Target, DUF177 domain-containing protein from Flavobacteriia (possibly one domain of it): MHKNLDIPFVGLKQGVHNFNFEISNTFFDAFPFSIVEKGSISVELSLDKKDTLMIGSYKVTGTVVSNCVTCNEQFDAPISGEMKIYYKFGDENEDDENLIVLPPEAYKIEPAQQIYELITVSLSANPRHKEGECNQEVLSLLKRYQKEANENKNKEVDPRWDKLNKLNK
Binder, a 70-residue minibinder, as it starts: SEVPRRIRDFFQDLMNYLDFAKRNGFTEEQVERGLIPLYEQERRIVPDEYKEPVSRLVRLMVKKLLREIQ

Backbone model:
Amino acid sequence: MHKNLDIPFVGLKQGVHNFNFEISNTFFDAFPFSIVEKGSISVELSLDKKDTLMIGSYKVTGTVVSNCVTCNEQFDAPISGEMKIYYKFGDENEDDENLIVLPPEAYKIEPAQQIYELITVSLSANPRHKEGECNQEVLSLLKRYQKEANENKNKEVDPRWDKLNKLNK
Amino acid sequence: SEVPRRIRDFFQDLMNYLDFAKRNGFTEEQVERGLIPLYEQERRIVPDEYKEPVSRLVRLMVKKLLREIQ
């Protein structure tokens, strides 16, 4: 899937190893139904290799393209987040989103899925420009459009539709 | 690779609810109670082949909130 992000851990000494990745727009093309389509994100992965487990500490920092909730214009919304992933070897699956069970013969980890999930859970529910950064002409235009739409709705109460109203569904 | 509108709307509703719960100091029990209709929506709209990946994201988002309100 994203083979250039794979980390072979066979041959790594015990202890902490640091990896950096840069995420661009094409990264998201591989994820069906992704709610993130575009972004520029730096990833730091600190992999602590121990005797019987590994601990991956992921940190993301960057931007995703979002629509501002105030002016509805696209902008680069800042995101950041971190997440720990535990890797253990075995043949039993466990129901923990932060635990990955690797088969005994595994020689690499595949961070792409975890990176995608961390980016996604780091999104703001209501992204917006910093104060004063919305285009004032756009804000003025939206106010006029909203006023015109409200006046049209008031005038669109139309007697021709009254016979449908009596069904009262 | 465009996400269908219904799945995108679901995630927006989920994020709005979780943000609302955080701002209003919901307990874990209150958070879980308010998630019931969102879980029903998830089950209804998500295609079978993507139920697992979507469910993982939902659980990660909820887990992140629950850590933040502790």

Where does the binder sit? Its helices 1 and 3 do most of the touching. Helix 1 runs from the target's greasy loop P32, F33 and I35 toward a second loop around A125, with the target's W161 and L164 near its far end. Helix 3 lies against the target helix carrying E117, T120 and V121, and against an acidic loop made up of E94, D95, D96 and E97. In the starting model, V3, P4 and I7 pack on F33, M15 covers A125, and R56, R59 and K63 pair with target acids.

How far can any of this be trusted? The structures and the binding outcomes are all computed, none measured, so each verdict is a prediction.

## M15H

Is M15H an upgrade? No, a large predicted downgrade, so M15 stays.

What does the swap change? M15, in the middle of helix 1, packs on the target's A125. H15 still does, and it adds contact with L123 and an H-bond to that residue's backbone. Yet the modelled pose shifts, and the binder's M61 loses its packing on T120. The likely reason is that a polar ring suits this greasy spot less well than methionine, and one new H-bond does not make up for it.

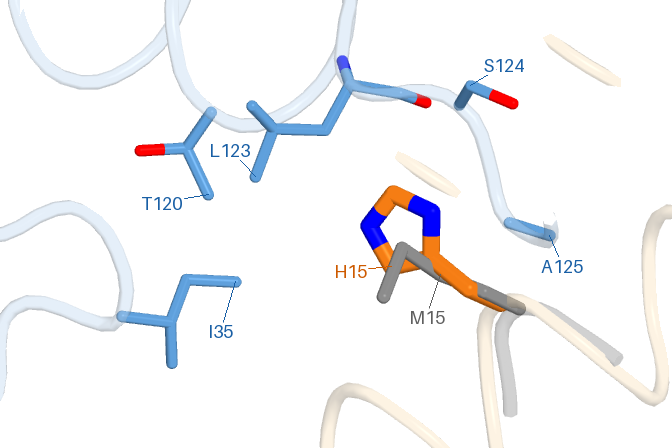
Close-up of M15H, with the old side chain gray, the new one orange and target residues including L123 and A125 blue. Each close-up shows one of several predicted models, with close polar atoms joined by dashes; the text counts only contacts that most of the models share.

## V3Y/M15V

When you have a moment, how does the V3Y/M15V variant compare with the best design so far in its affinity for the target? It is predicted to fall far short, and neither swap is kept.

Which contacts move? Near the start of helix 1, V3 packs on the target's F33, while Y3 hardly meets it. V15 still packs on A125, but the binder's Q12 loses its H-bond to the A125 backbone. Valine is smaller than methionine and may fill the space less well. The two swaps came together, so the blame can't be divided.

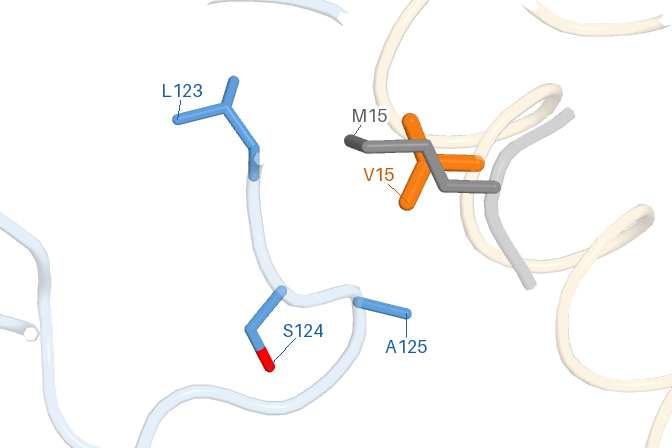
Close-up of M15V beside the target's L123, S124 and A125.

## N16Q/M61F

Is the N16Q/M61F variant a stronger binder? Yes, it is predicted to be stronger, and both swaps are carried forward.

What do they do? On helix 1, N16 only grazes the target's A125 and N126; the longer Q16 forms H-bonds to the A125 backbone and to N126, while Q12 gives up its own H-bond to that backbone. On helix 3, F61 packs on T120 and V121, just as M61 did. Greater reach at 16 may help, but the pair was not tested apart.

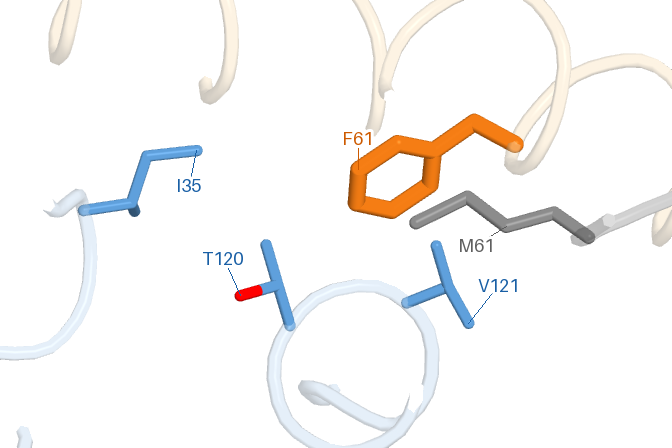
Close-up of M61F beside the target's I35, T120 and V121.

## Y17F

Is binding lost with Y17F? No, the prediction is that it's gained, and F17 joins the best design so far.

What changes on helix 1? Both Y17 and F17 pack on the target's W161 and L164. Around F17, the binder's F20 now packs on D158 and F26 on N165, while Q16 trades its H-bonds at A125 and N126 for one to R160. Losing a polar hydroxyl beside two greasy residues is a plausible reason for the gain.

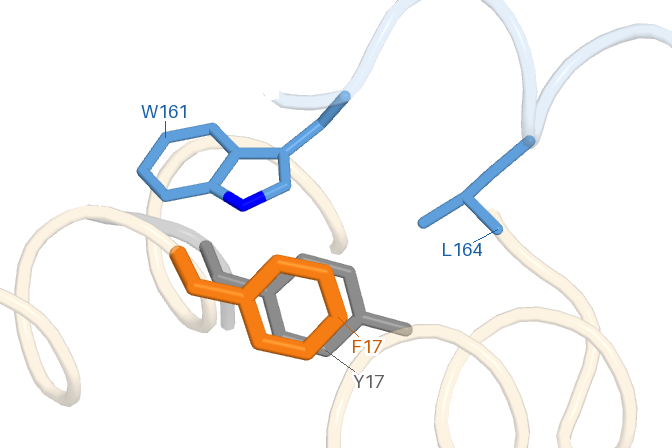
Close-up of Y17F beside the target's W161 and L164.

## Q30R/L57Y

If Q30R/L57Y were made, would you call the result a stronger or weaker binder? Much weaker, by prediction, so both swaps are dropped.

Is that obvious from the contacts? Not entirely. On helix 2, R30 keeps the H-bond to the L164 backbone but packs on L164 and N168 instead of L167. On helix 3, L57 packs on E117 and T120; Y57 leaves T120 for Y116 and E117 and forms an H-bond to Q113. R56 and K63 each lose an H-bond, to the E97 backbone and to N98. The bulkier tyrosine may disturb helix 3, though the pair hides which swap matters more.

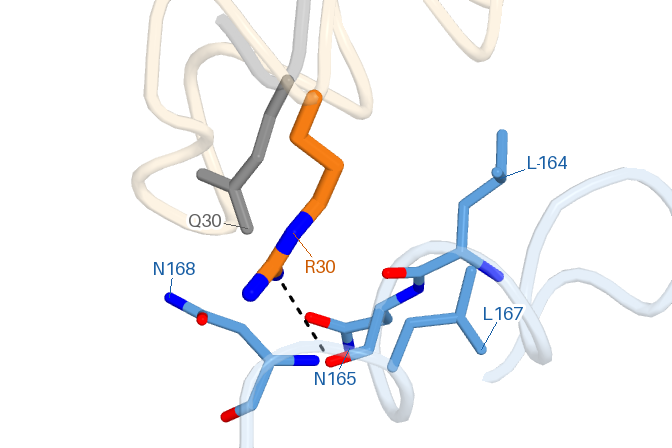
Close-up of Q30R beside the target's L164, N165, L167 and N168.

## D13L

Is the D13L variant going to bind the target worse? Yes, worse by prediction, and D13 stays.

Why would so light a contact matter? D13, on helix 1, only grazes the target's R160 and W161, and L13 makes no lasting contact. F20 also loses D158, and F26 loses L164 and N165. This swap stands alone, so the drop belongs to it. A likely reason is the loss of a negative charge near the positive R160.

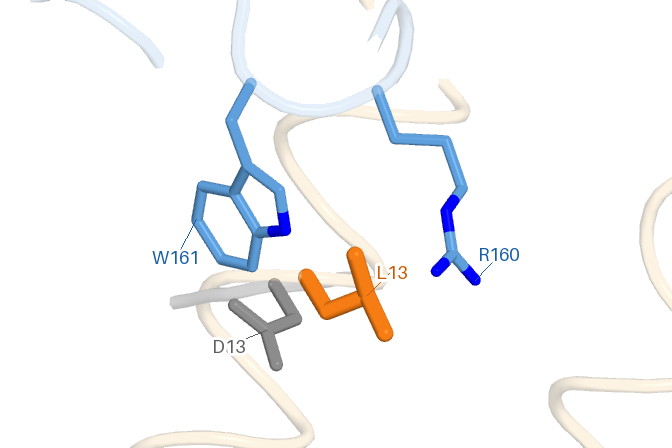
Close-up of D13L beside the target's R160 and W161.

## L60F/K64E

Is L60F/K64E an upgrade? No, a large predicted downgrade; L60 and K64 remain.

What happens along helix 3? L60 packs on the target's E97 and E117, while F60 shifts to E117 and V121. E64 packs on V121, which K64 only grazed. Meanwhile R56 loses its H-bond to the E97 backbone and R59 its packing on E97. Replacing a positive charge with a negative one on a helix that faces target acids is a plausible cost, but L60F could share the blame.

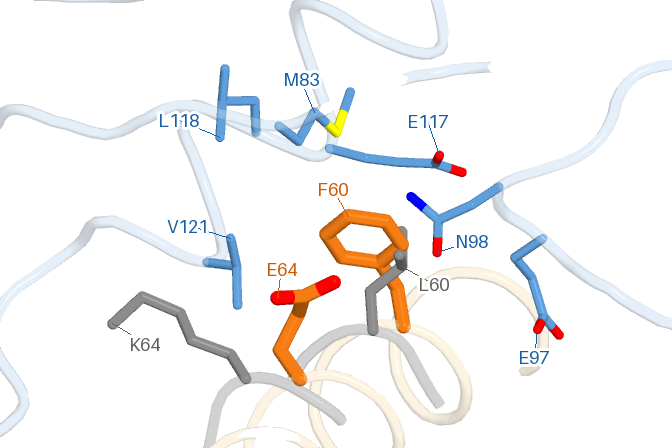
Close-up of L60F/K64E beside target residues including M83, E97, E117 and V121.

## F17L/F61M

When you have a moment, how does the F17L/F61M variant compare with the best design so far in its affinity for the target? It is predicted to fall far short, and both phenylalanines stay.

Do the contacts show it? Only partly. L17 still packs on W161 and L164 and adds R160, and M61 packs on T120 and V121 as F61 did. Even so, F26 loses N165 and Q30 loses its H-bond to the L164 backbone. Leucine lacks the aromatic ring that phenylalanine offers W161, which may matter, but the paired swaps leave this unproven.

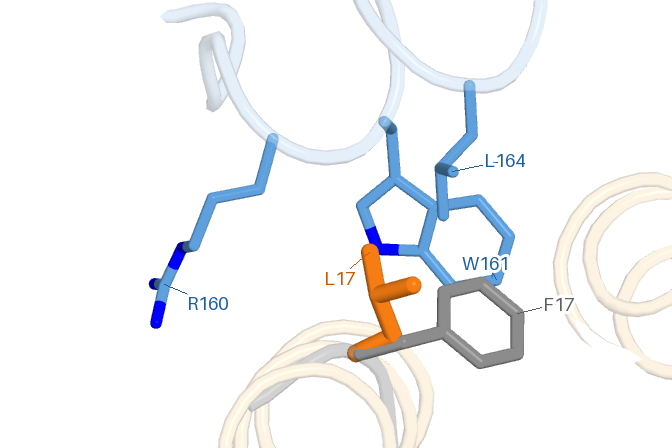
Close-up of F17L, from the variant that also carries F61M, beside the target's R160, W161 and L164.

## F17L/L57S

Is the F17L/L57S variant a stronger binder? No, it's predicted to be a much weaker one, and neither swap is kept.

What replaces the old contacts? The model can't say reliably. F17 packs on the target's W161 and L164, and L57 on E117 and T120, but neither L17 nor S57 is placed with confidence. Serine is small and polar, so it probably covers less of the target helix than leucine. How much each swap costs remains open.

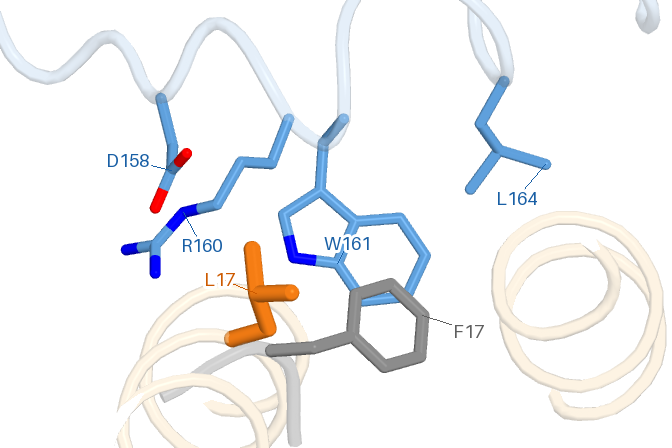
Close-up of F17L, from the variant that also carries L57S, beside the target's D158, R160, W161 and L164.

## P4F/E52R

Is binding lost with P4F/E52R? No, it's predicted to be gained, and both swaps are carried forward.

Where do the new contacts form? Near the start of helix 1, P4 only grazes the target's F33, while F4 packs on P32 and F33. On helix 3, E52 touches nothing steadily, while R52 forms H-bonds to N93 and to the E94 backbone. R8 also gains contacts with P32, F33 and S34, though K63 loses its salt bridge with D96. An aromatic ring on a greasy loop and a positive charge near an acidic one both make sense, but their shares are unknown.

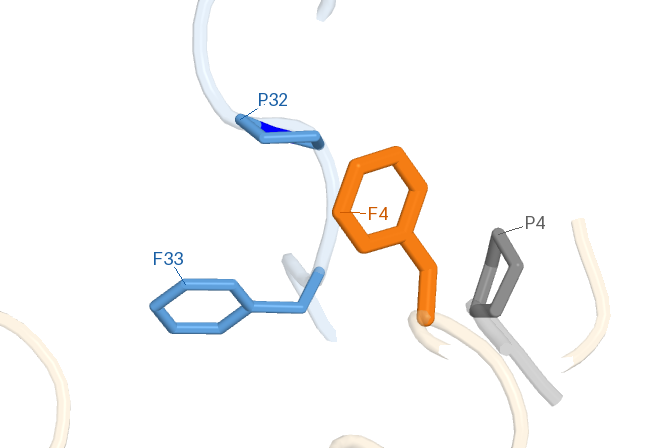
Close-up of P4F beside the target's P32 and F33.

## R8I/F26L

If R8I/F26L were made, would you call the result a stronger or weaker binder? Neither; it is predicted to be comparable to before, and the best design so far stands.

Isn't contact lost? Yes. On helix 1, R8 packs on the target's F33 and S34 with an H-bond to the P32 backbone, and I8 keeps only F33. F26, in a loop, packs on L164 and N165, while L26 holds nothing steadily. The contacts don't explain why so much loss costs so little.

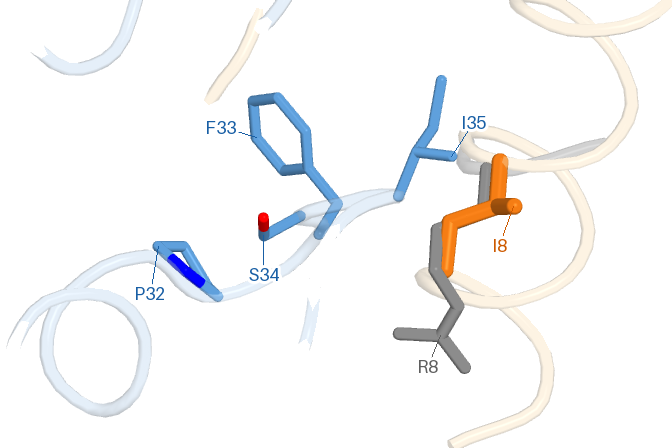
Close-up of R8I beside the target's P32, F33, S34 and I35.

## R8V/Q16V

Is the R8V/Q16V variant going to bind the target worse? Yes, worse by prediction, so R8 and Q16 stay.

What goes missing? V8, like I8, keeps only F33. Q16 makes H-bonds to the A125 backbone and to N126 and packs on W161; V16 keeps only the W161 packing. Valine's side chain can't form those H-bonds, which may be the heavier loss, since R8I/F26L gave up the same R8 contacts at no clear cost. That remains a hint, not a proof.

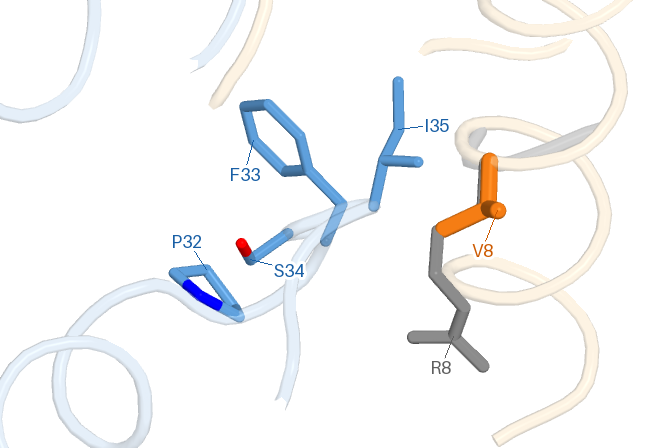
Close-up of R8V beside the target's P32, F33, S34 and I35.

## R33H

Is R33H an upgrade? No, more of a sidegrade by prediction, and R33 is kept.

Does anything change at the interface? Hardly. R33, on helix 2, packs on the target's L167, and H33 does the same. With that one contact preserved, a level result is unsurprising.

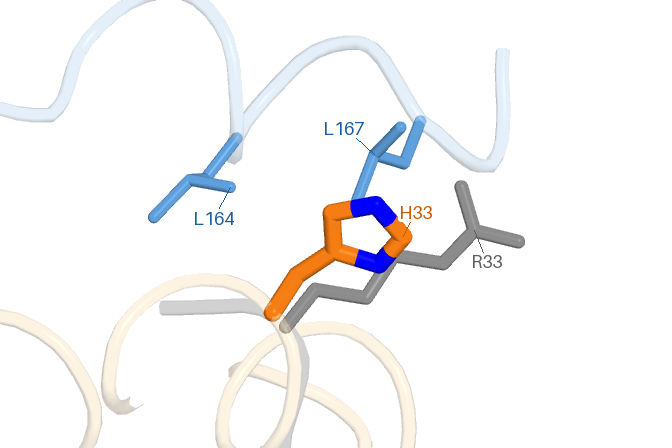
Close-up of R33H beside the target's L164 and L167.

## F4D/F17Y

When you have a moment, how does the F4D/F17Y variant compare with the best design so far in its affinity for the target? It is predicted to fall short, and F4 and F17 stay.

What is given up on helix 1? F4 packs on the target's P32 and F33, while D4 only grazes F33. F17 packs on W161 and L164, while Y17 finds no steady contact here. R8 also loses P32 and S34. A charged aspartate is a poor match for a greasy loop, though F17Y may contribute too.

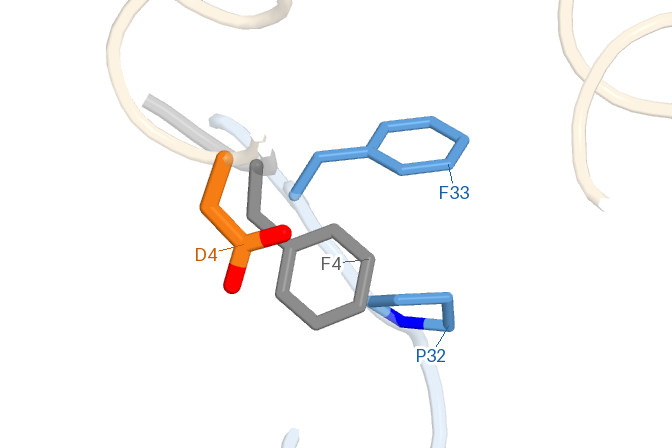
Close-up of F4D beside the target's P32 and F33.

## N24S/R59N

Is the N24S/R59N variant a stronger binder? No, it's predicted to bind about as well, and the best design so far is unchanged.

Even without R59's charge? Apparently. On helix 3, R59 has salt bridges with the target's D95 and E97; N59 keeps only packing and an H-bond at E97. At the end of helix 1, S24 grazes N165 just as N24 did. K63 regains a salt bridge with D96, which may offset part of the loss.

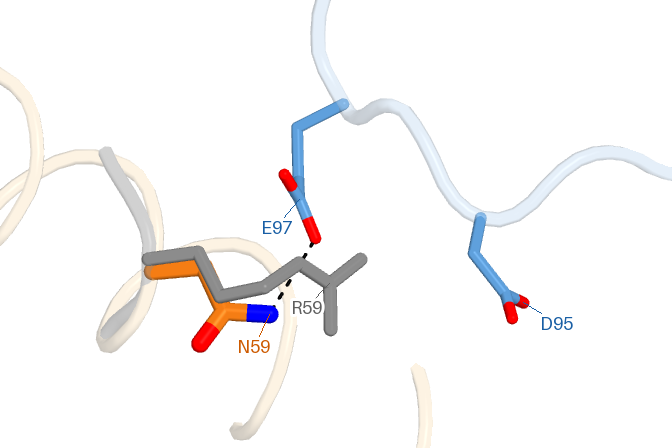
Close-up of R59N beside the target's D95 and E97.

## R33F

Is binding lost with R33F? No, it's predicted to be preserved, with no gain to carry forward.

Does an aromatic ring add anything on helix 2? Not visibly. The binder's F33 packs on the target's L167, as R33 does. Elsewhere F4 loses its packing on the target's own F33, and R59 its H-bond to the D95 backbone. Position 33 seems tolerant, perhaps because it meets the target at a single residue.

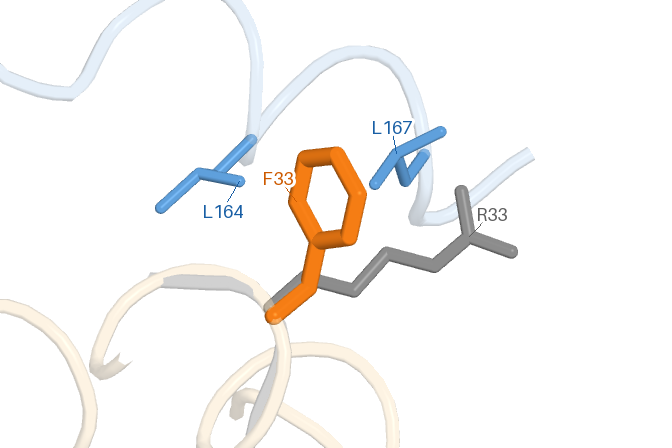
Close-up of R33F beside the target's L164 and L167.

## What the site wants

Which design ends up best? The one carrying P4F, N16Q, Y17F, E52R and M61F, predicted to bind far better than the start: SEVFRRIRDFFQDLMQFLDFAKRNGFTEEQVERGLIPLYEQERRIVPDEYKRPVSRLVRLFVKKLLREIQ

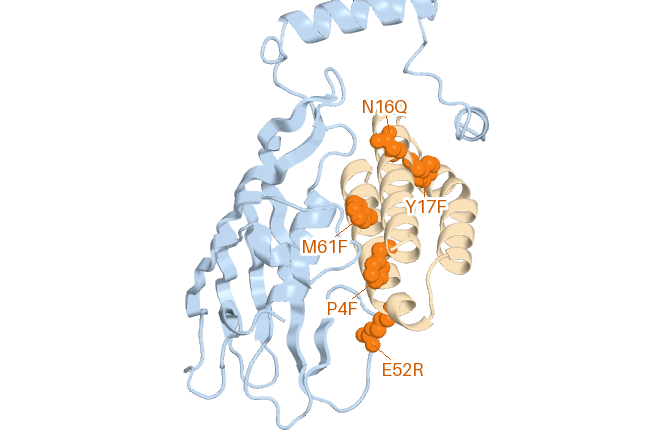
The whole final complex, with the target pale blue, the binder pale orange and the side chains that differ from the start shown as orange spheres.

So what do the predictions favor in a binder for this target? Along helix 1, they favor greasy side chains: an aromatic at 4 for P32 and F33, methionine at 15 for L123 and A125, and phenylalanine at 17 for W161 and L164. Between them, glutamine at 16 can reach A125 and N126, and aspartate at 13 is worth keeping near R160. Evidence for 4 and 16 comes only from paired swaps.

And along helix 3? Leucine at 57 and 60 and phenylalanine at 61 suit the target helix, with positive side chains at 52, 56 and 63 facing the acidic loop and E117. Evidence for 57, 60, 61 and 52 comes only from paired swaps, and 56 and 63 were never varied.

What is best avoided? Histidine at 15, leucine at 13 and, with less certainty, aspartate at 4 or glutamate at 64. Where is there freedom? Position 33 accepts arginine, histidine or phenylalanine about equally, and positions 8 and 59 each tolerated an uncharged replacement in one paired variant.